The binder covers a patch of MutT made of one helix and the loops around it, a largely charged surface with a few hydrophobic side chains exposed. The binder is a helical miniprotein of 91 residues. All structures and changes in binding described here are predictions, and none has been measured.

Target: MKVSTLCYINDGFKTLMLHRTKKENDMHKGKWNGLGGKLESGESPEECVKREVFEESGLKISSPILRGIITFPEFDTQNDWLVFIYTTNKFKGKLIESDEGDLDWIPNQKINTLNLWEGDKIFMEWLQKEKFFSAKFIYKKGVLKNYNVIFY

Starting binder: HPRLVEAARRVVGAPDEDLIEAATAVIAVARASDDPDEQKLRARVKRARYTFYQAMEGGTPEEQRRQAERIHRALRALESGDFDEAMEIVR

Here is the predicted structure of the unmutated complex.
């Protein structure tokens, strides 16, 4: 099982999104994502999310809020993925060039017009809720087949 | 490693305040490489950049100097064509 973090940085009006454009063999190529990556040995999810956001964007985030967890069975055909979903509105620093693609501040009302994973359109609506979520999203060949969610 | 040497040449000697950007330029060049060793260097430089950032955020002056010098040494090694030395510095 692979464990990773995903963070949506939001200033109240816009969300920082990454357009995955720069890697030829990227399964996410052409998609827009939040910022994140895999946990390293000995790392907590909070440590990982702060490190990954800095590494991809140059931003220092503080007080990331854990909104939920999502299981993606066989998302890359070989591994199950467990993803910790964070948001924050507390950030500072200057954007740097991302290795993975192009960073852009997307107006919140335009996020659903982006080329997102279909499951991302679903769980991003949950980020505004006050309840923690635990979900499972089942993809086959890049197509969302079904999902379930529990709110706490 | 001619593209990495050139990238390092453009940014060697950057003042400490520009080291985040200098490391980023090297990372960008390494990203385009098909060489697995250059991809390993990319990952190590990304880690060194973050460690330097953390030192600048809350480290002692000695720790700040040490992490800045680490990046300076790696850039000088790359600029000189000494790829293995650069890899060791940022291991």

The helical part of the patch includes target R51, F54 and E55, while loops supply K22, E40, K60 and the mostly acidic stretch from I96 to E100. The starting binder, our first lead, cannot be placed on the target with confidence. Every substitution is in the binder and is judged against the current lead.

## Trial 1: E57R

E57R, in the binder's third helix, reduces predicted binding. It turns a negative side chain into a longer, positive one. Neither version docks reliably, so I cannot tie the result to a particular contact.

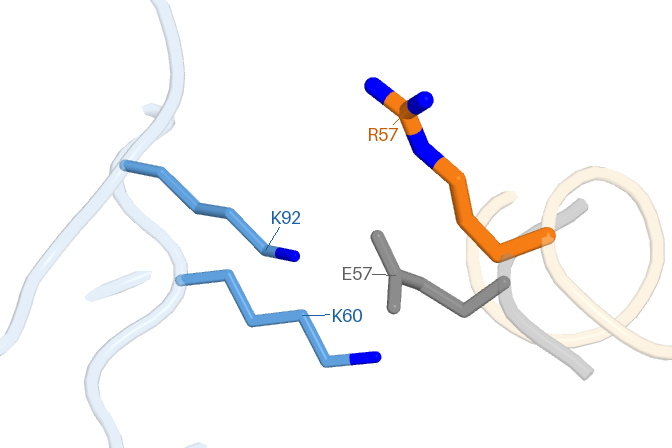
E57R near target K60 and K92, with the old side chain in gray, the new one in orange and target residues in blue. Each close-up shows one of several predicted models, with close polar atoms joined by dashes; some don't hold up in repeat predictions, and the text doesn't count them.

## Trial 2: I27V and R31K

Together, I27V and R31K in the second helix are predicted to be deleterious. Both are conservative: valine is one carbon shorter than isoleucine, and lysine keeps the charge of arginine. The placement stays uncertain, and their effects cannot be separated.

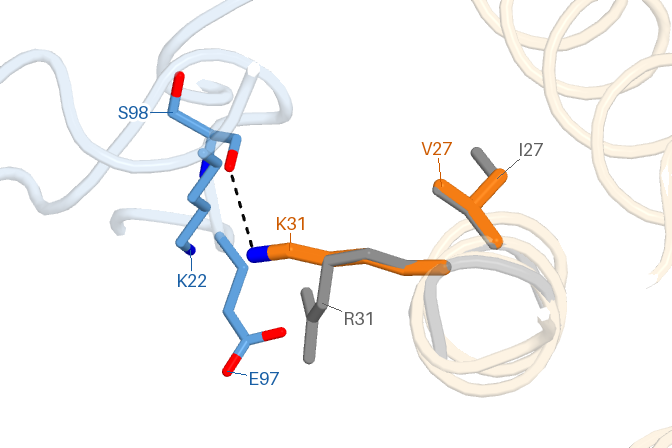
I27V and R31K near target K22, E97 and S98, with the old binder superposed on the new pose.

## Trial 3: R49K and Y50E

Predicted binding is reduced when R49K is paired with Y50E. These neighbors in the third helix give up a guanidinium group and an aromatic ring for an amine and a carboxylate. With no dependable model of the complex, either could be responsible.

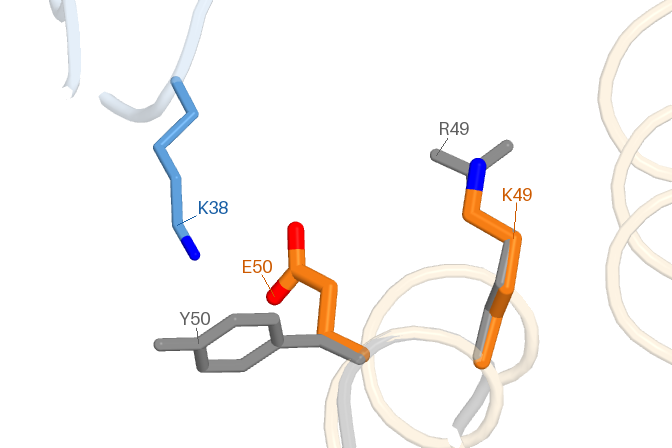
R49K and Y50E near target K38, with the old binder superposed on the new pose.

## Trial 4: Y53K

Y53K, one turn further along that helix, is predicted to be deleterious. A flexible, charged chain replaces a broad ring. That may remove a useful packing surface, though there are no trustworthy contacts to confirm it.

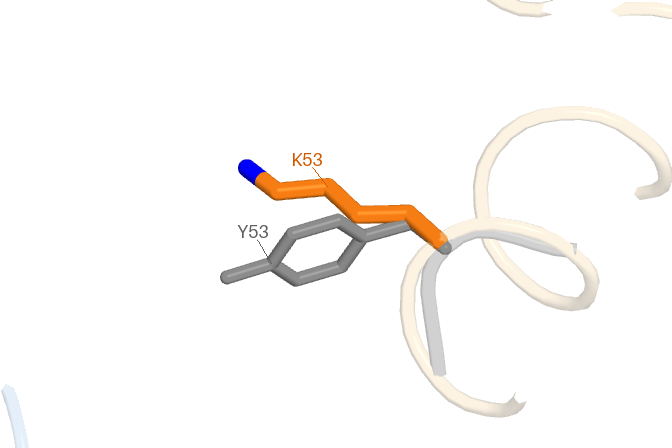
Y53K, with the old binder superposed on the new pose and no target residue close enough to draw.

## Trial 5: R47L

With R47L, also in the third helix, predicted binding is reduced. Leucine suits a helix but cannot form the salt bridges or hydrogen bonds available to an arginine side chain. Whether that matters here is unclear, as the docking remains unresolved.

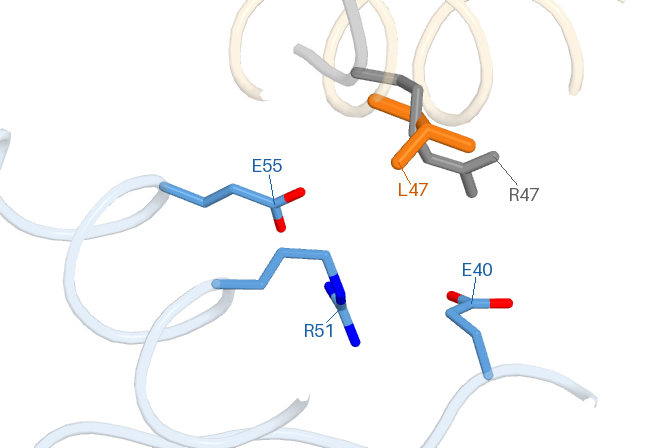
R47L near target E40, R51 and E55.

## Trial 6: R42E

The charge reversal R42E, early in the third helix, is predicted to be deleterious. An added carboxylate could be unwelcome near the target's acidic residues, but this is only a chemical guess while the binder's position is uncertain.

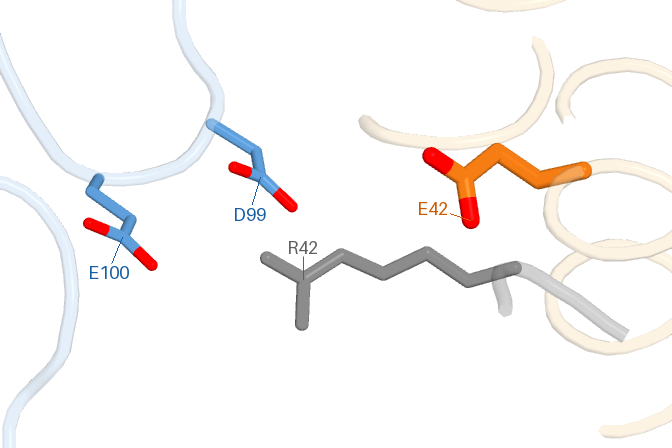
R42E near target D99 and E100.

## Trial 7: R49Q

R49Q reduces predicted binding. Glutamine can still hydrogen bond, but it lacks the reach and charge of arginine. Again, no credible binding mode emerges to explain the loss.

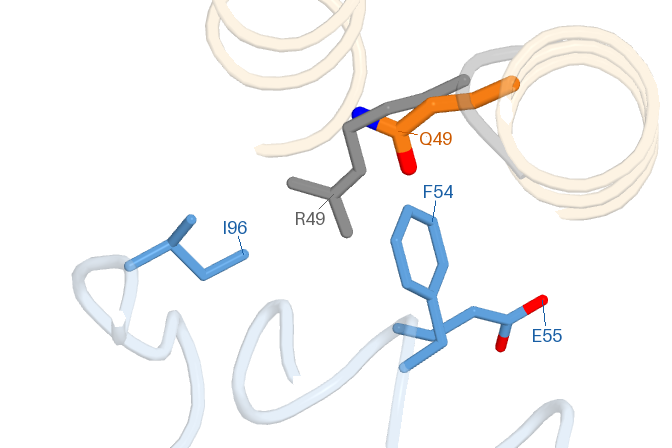
R49Q near target F54, E55 and I96.

## Trial 8: R31E and R42A

The combination of R31E and R42A is predicted to be deleterious. It removes an arginine from both the second and third helices and leaves the binder considerably more negative. The complex is still poorly defined, and I cannot apportion the effect.

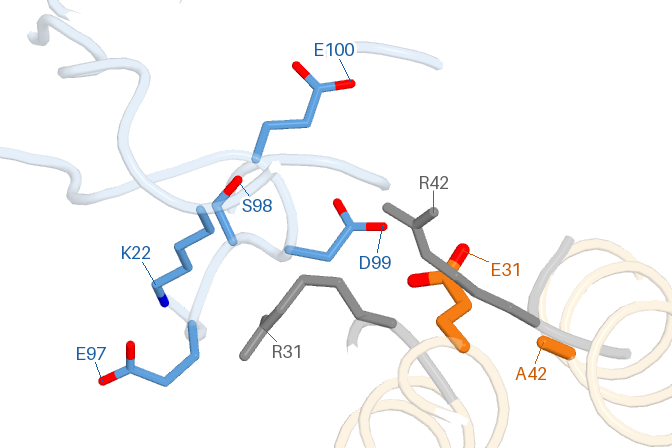
R31E and R42A near target K22 and the loop from E97 to E100.

## Trial 9: R49Q and Y50R

When R49Q returns alongside Y50R, predicted binding is reduced. The pair shifts a positive charge along by one residue at the cost of the tyrosine ring, and yields no reliable placement. Since R49Q was unfavorable alone, this says little about Y50R itself. The starting sequence remains the current lead.

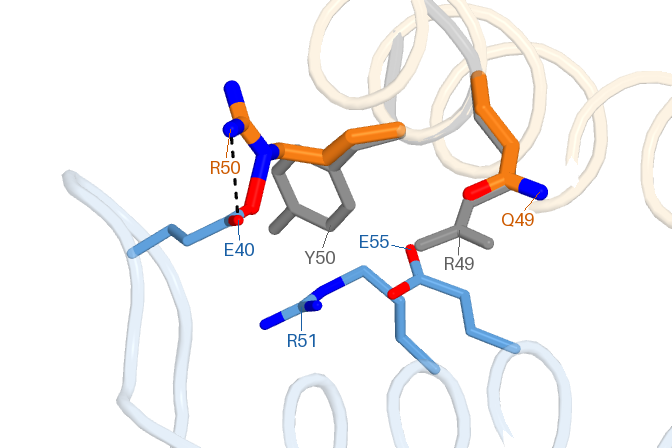
R49Q and Y50R near target E40, R51 and E55, with the old binder superposed on the new pose.

## Trial 10: A28L

A28L, in the second helix, improves predicted binding. The binder now settles into a well-defined position, with its L28 lying against target E97 and D99.

A leucine beside acidic residues may look odd, but their backbone and methylene groups offer surface to pack against. I infer that alanine is too short to reach this loop and leucine bridges the gap. The A28L design becomes the current lead.

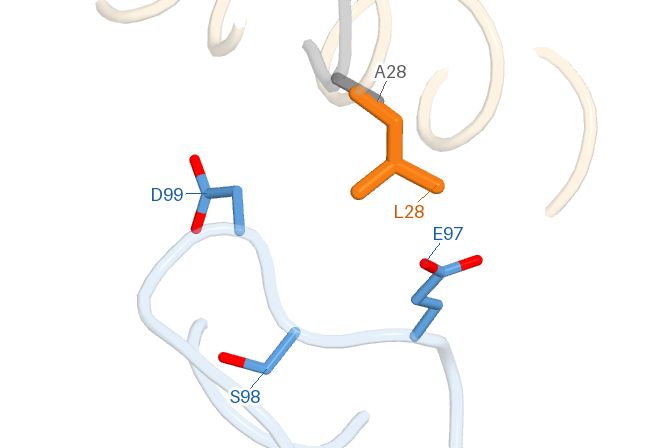
A28L beside target E97, S98 and D99.

## Trial 11: L28M and Y53W

L28M and Y53W, made together, are predicted to be beneficial. Binder M28 keeps the leucine's contacts with target E97 and D99 and extends to K22 and S98. Binder W53 rests on target F54 and K60, just as the tyrosine did. Elsewhere, binder R42 gains packing against target D99, and binder R49 against target F54.

Flexible, unbranched methionine may follow the loop more closely, while the larger indole may cover more of the target's phenyl ring and lysine chain. Neither substitution is tested alone, so the credit belongs to the pair, and both are carried forward.

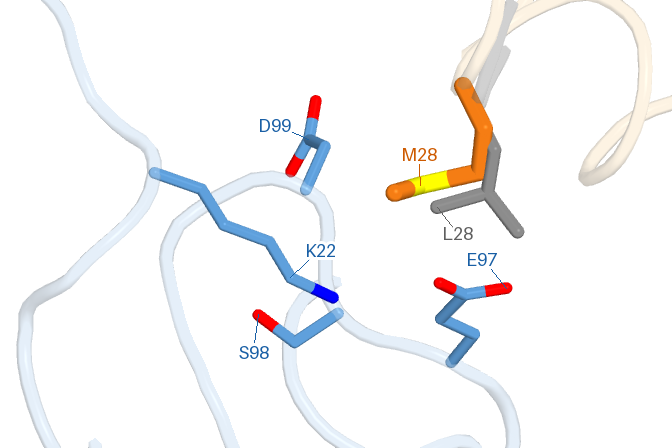
L28M beside target K22, E97, S98 and D99.

## Trial 12: I20V

Predicted binding is reduced by I20V, in the second helix. The isoleucine only grazes target F54 and I96. Valine sits against F54 but loses the light touch on I96, and binder E57 picks up packing with target K60.

These contacts do not clearly explain the loss. The extra carbon of isoleucine may help fill the space between the hydrophobic target residues, or support the binder's own fold. The current lead keeps I20.

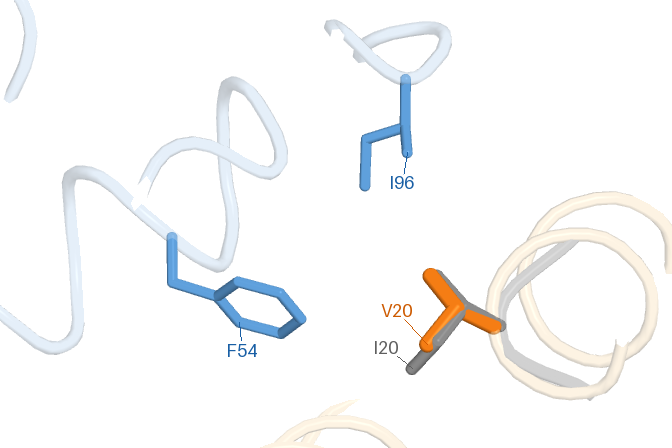
I20V beside target F54 and I96.

## Trial 13: R42Y

R42Y is predicted to be deleterious. In the current lead, binder R42 lies along target D99 and forms a salt bridge with it. Tyrosine preserves the packing and offers a hydrogen bond, but the ion pair is gone. Binder R31 also shifts its packing from target K22 to K23.

A neutral hydroxyl is probably a poor replacement for a positive charge beside this aspartate. That reading fits the earlier losses with glutamate and alanine here, although those designs had no settled pose and the alanine came with another substitution. R42 stays.

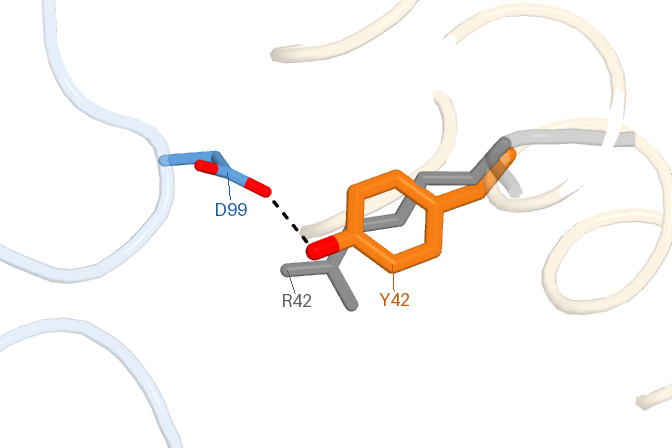
R42Y beside target D99.

## Trial 14: R31L

With R31L, predicted binding is sharply reduced. Binder R31, in the second helix, contacts target K22 and D99 and donates a hydrogen bond to the K22 backbone. Leucine touches the same residues but cannot make that bond. Binder R42 also loses its packing on target D99, while binder E57 gains some on target K60.

The missing hydrogen bond is one possible cause. Another is that a branched, nonpolar side chain fits badly among these charged groups and disturbs binder R42. This trial cannot distinguish them, and the current lead is unchanged.

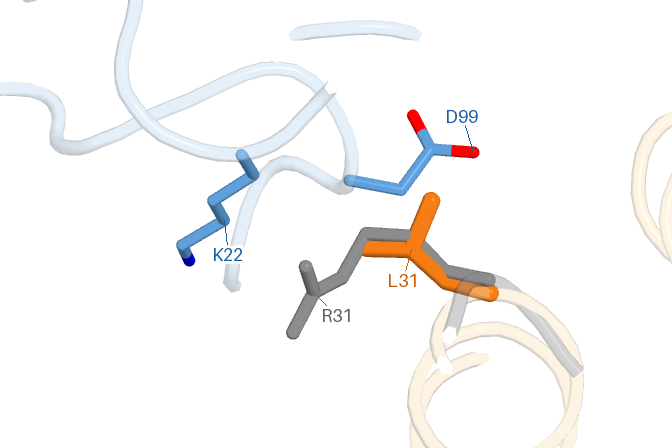
R31L beside target K22 and D99.

## Trial 15: R31A

R31A improves predicted binding. Alanine gives up both the packing and the hydrogen bond with target K22, and only brushes target D99. Meanwhile, binder R42 gains a hydrogen bond to the D99 backbone.

Alanine and leucine both lose the bond to target K22, so that loss alone cannot explain the leucine result. More likely, a small residue at binder position 31 leaves room for R42 to engage the loop. The earlier lysine and glutamate are consistent with this, though neither was tested alone. R31A is kept.

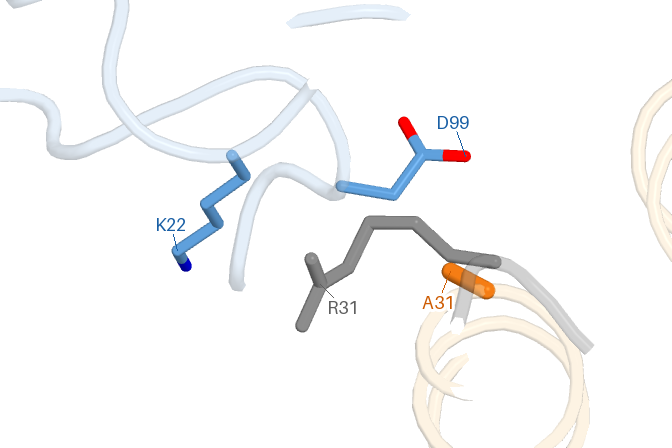
R31A beside target K22 and D99.

## The resulting design

The best design overall carries A28M, R31A and Y53W relative to the start. Its predicted binding is greatly improved, and its interface is modelled with confidence.

Final binder: HPRLVEAARRVVGAPDEDLIEAATAVIMVAAASDDPDEQKLRARVKRARYTFWQAMEGGTPEEQRRQAERIHRALRALESGDFDEAMEIVR

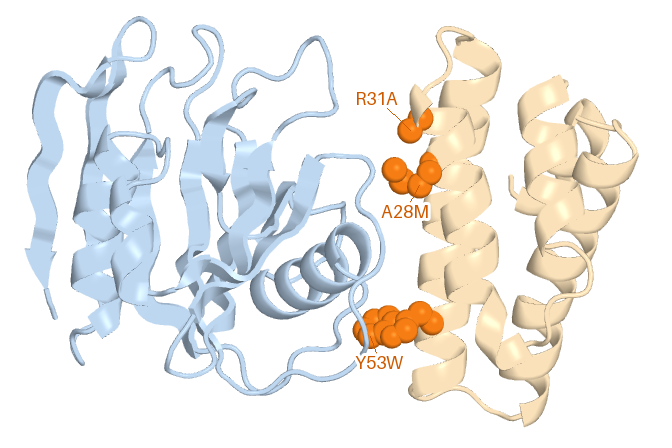
The final complex, with the target in pale blue, the binder in pale orange and side chains that differ from the start as orange spheres.

## What this target wants

The predictions favor a binder that holds two areas. The first is the acidic loop around target D99. Binder I27 packs against that aspartate, M28 lies along target E97 to D99, and binder R42 and K46 form salt bridges with D99. This area appears to need a sizeable hydrophobic side chain at binder position 28, arginine at 42 and a small residue at 31.

The second is target F54, surrounded by binder I20, R49, Y50 and W53. The models favor isoleucine over valine at 20, and are consistent with keeping arginine at 49 and aromatic rings at 50 and 53. Binder Y50 also lies against target R51, and W53 against target K60.

Polar contacts line the edge: binder R49 hydrogen bonds to the backbone of target E55, binder E57 pairs with target K60, and binder R47 pairs with target E40 despite the like charge of target R51 nearby. Evidence for keeping these, and Y50, is weaker, because they were varied only before the binder had a reliable pose.

The predictions argue against removing the charge at binder position 42, reversing it at 57, putting lysine at 53 and, most strongly, placing leucine at 31.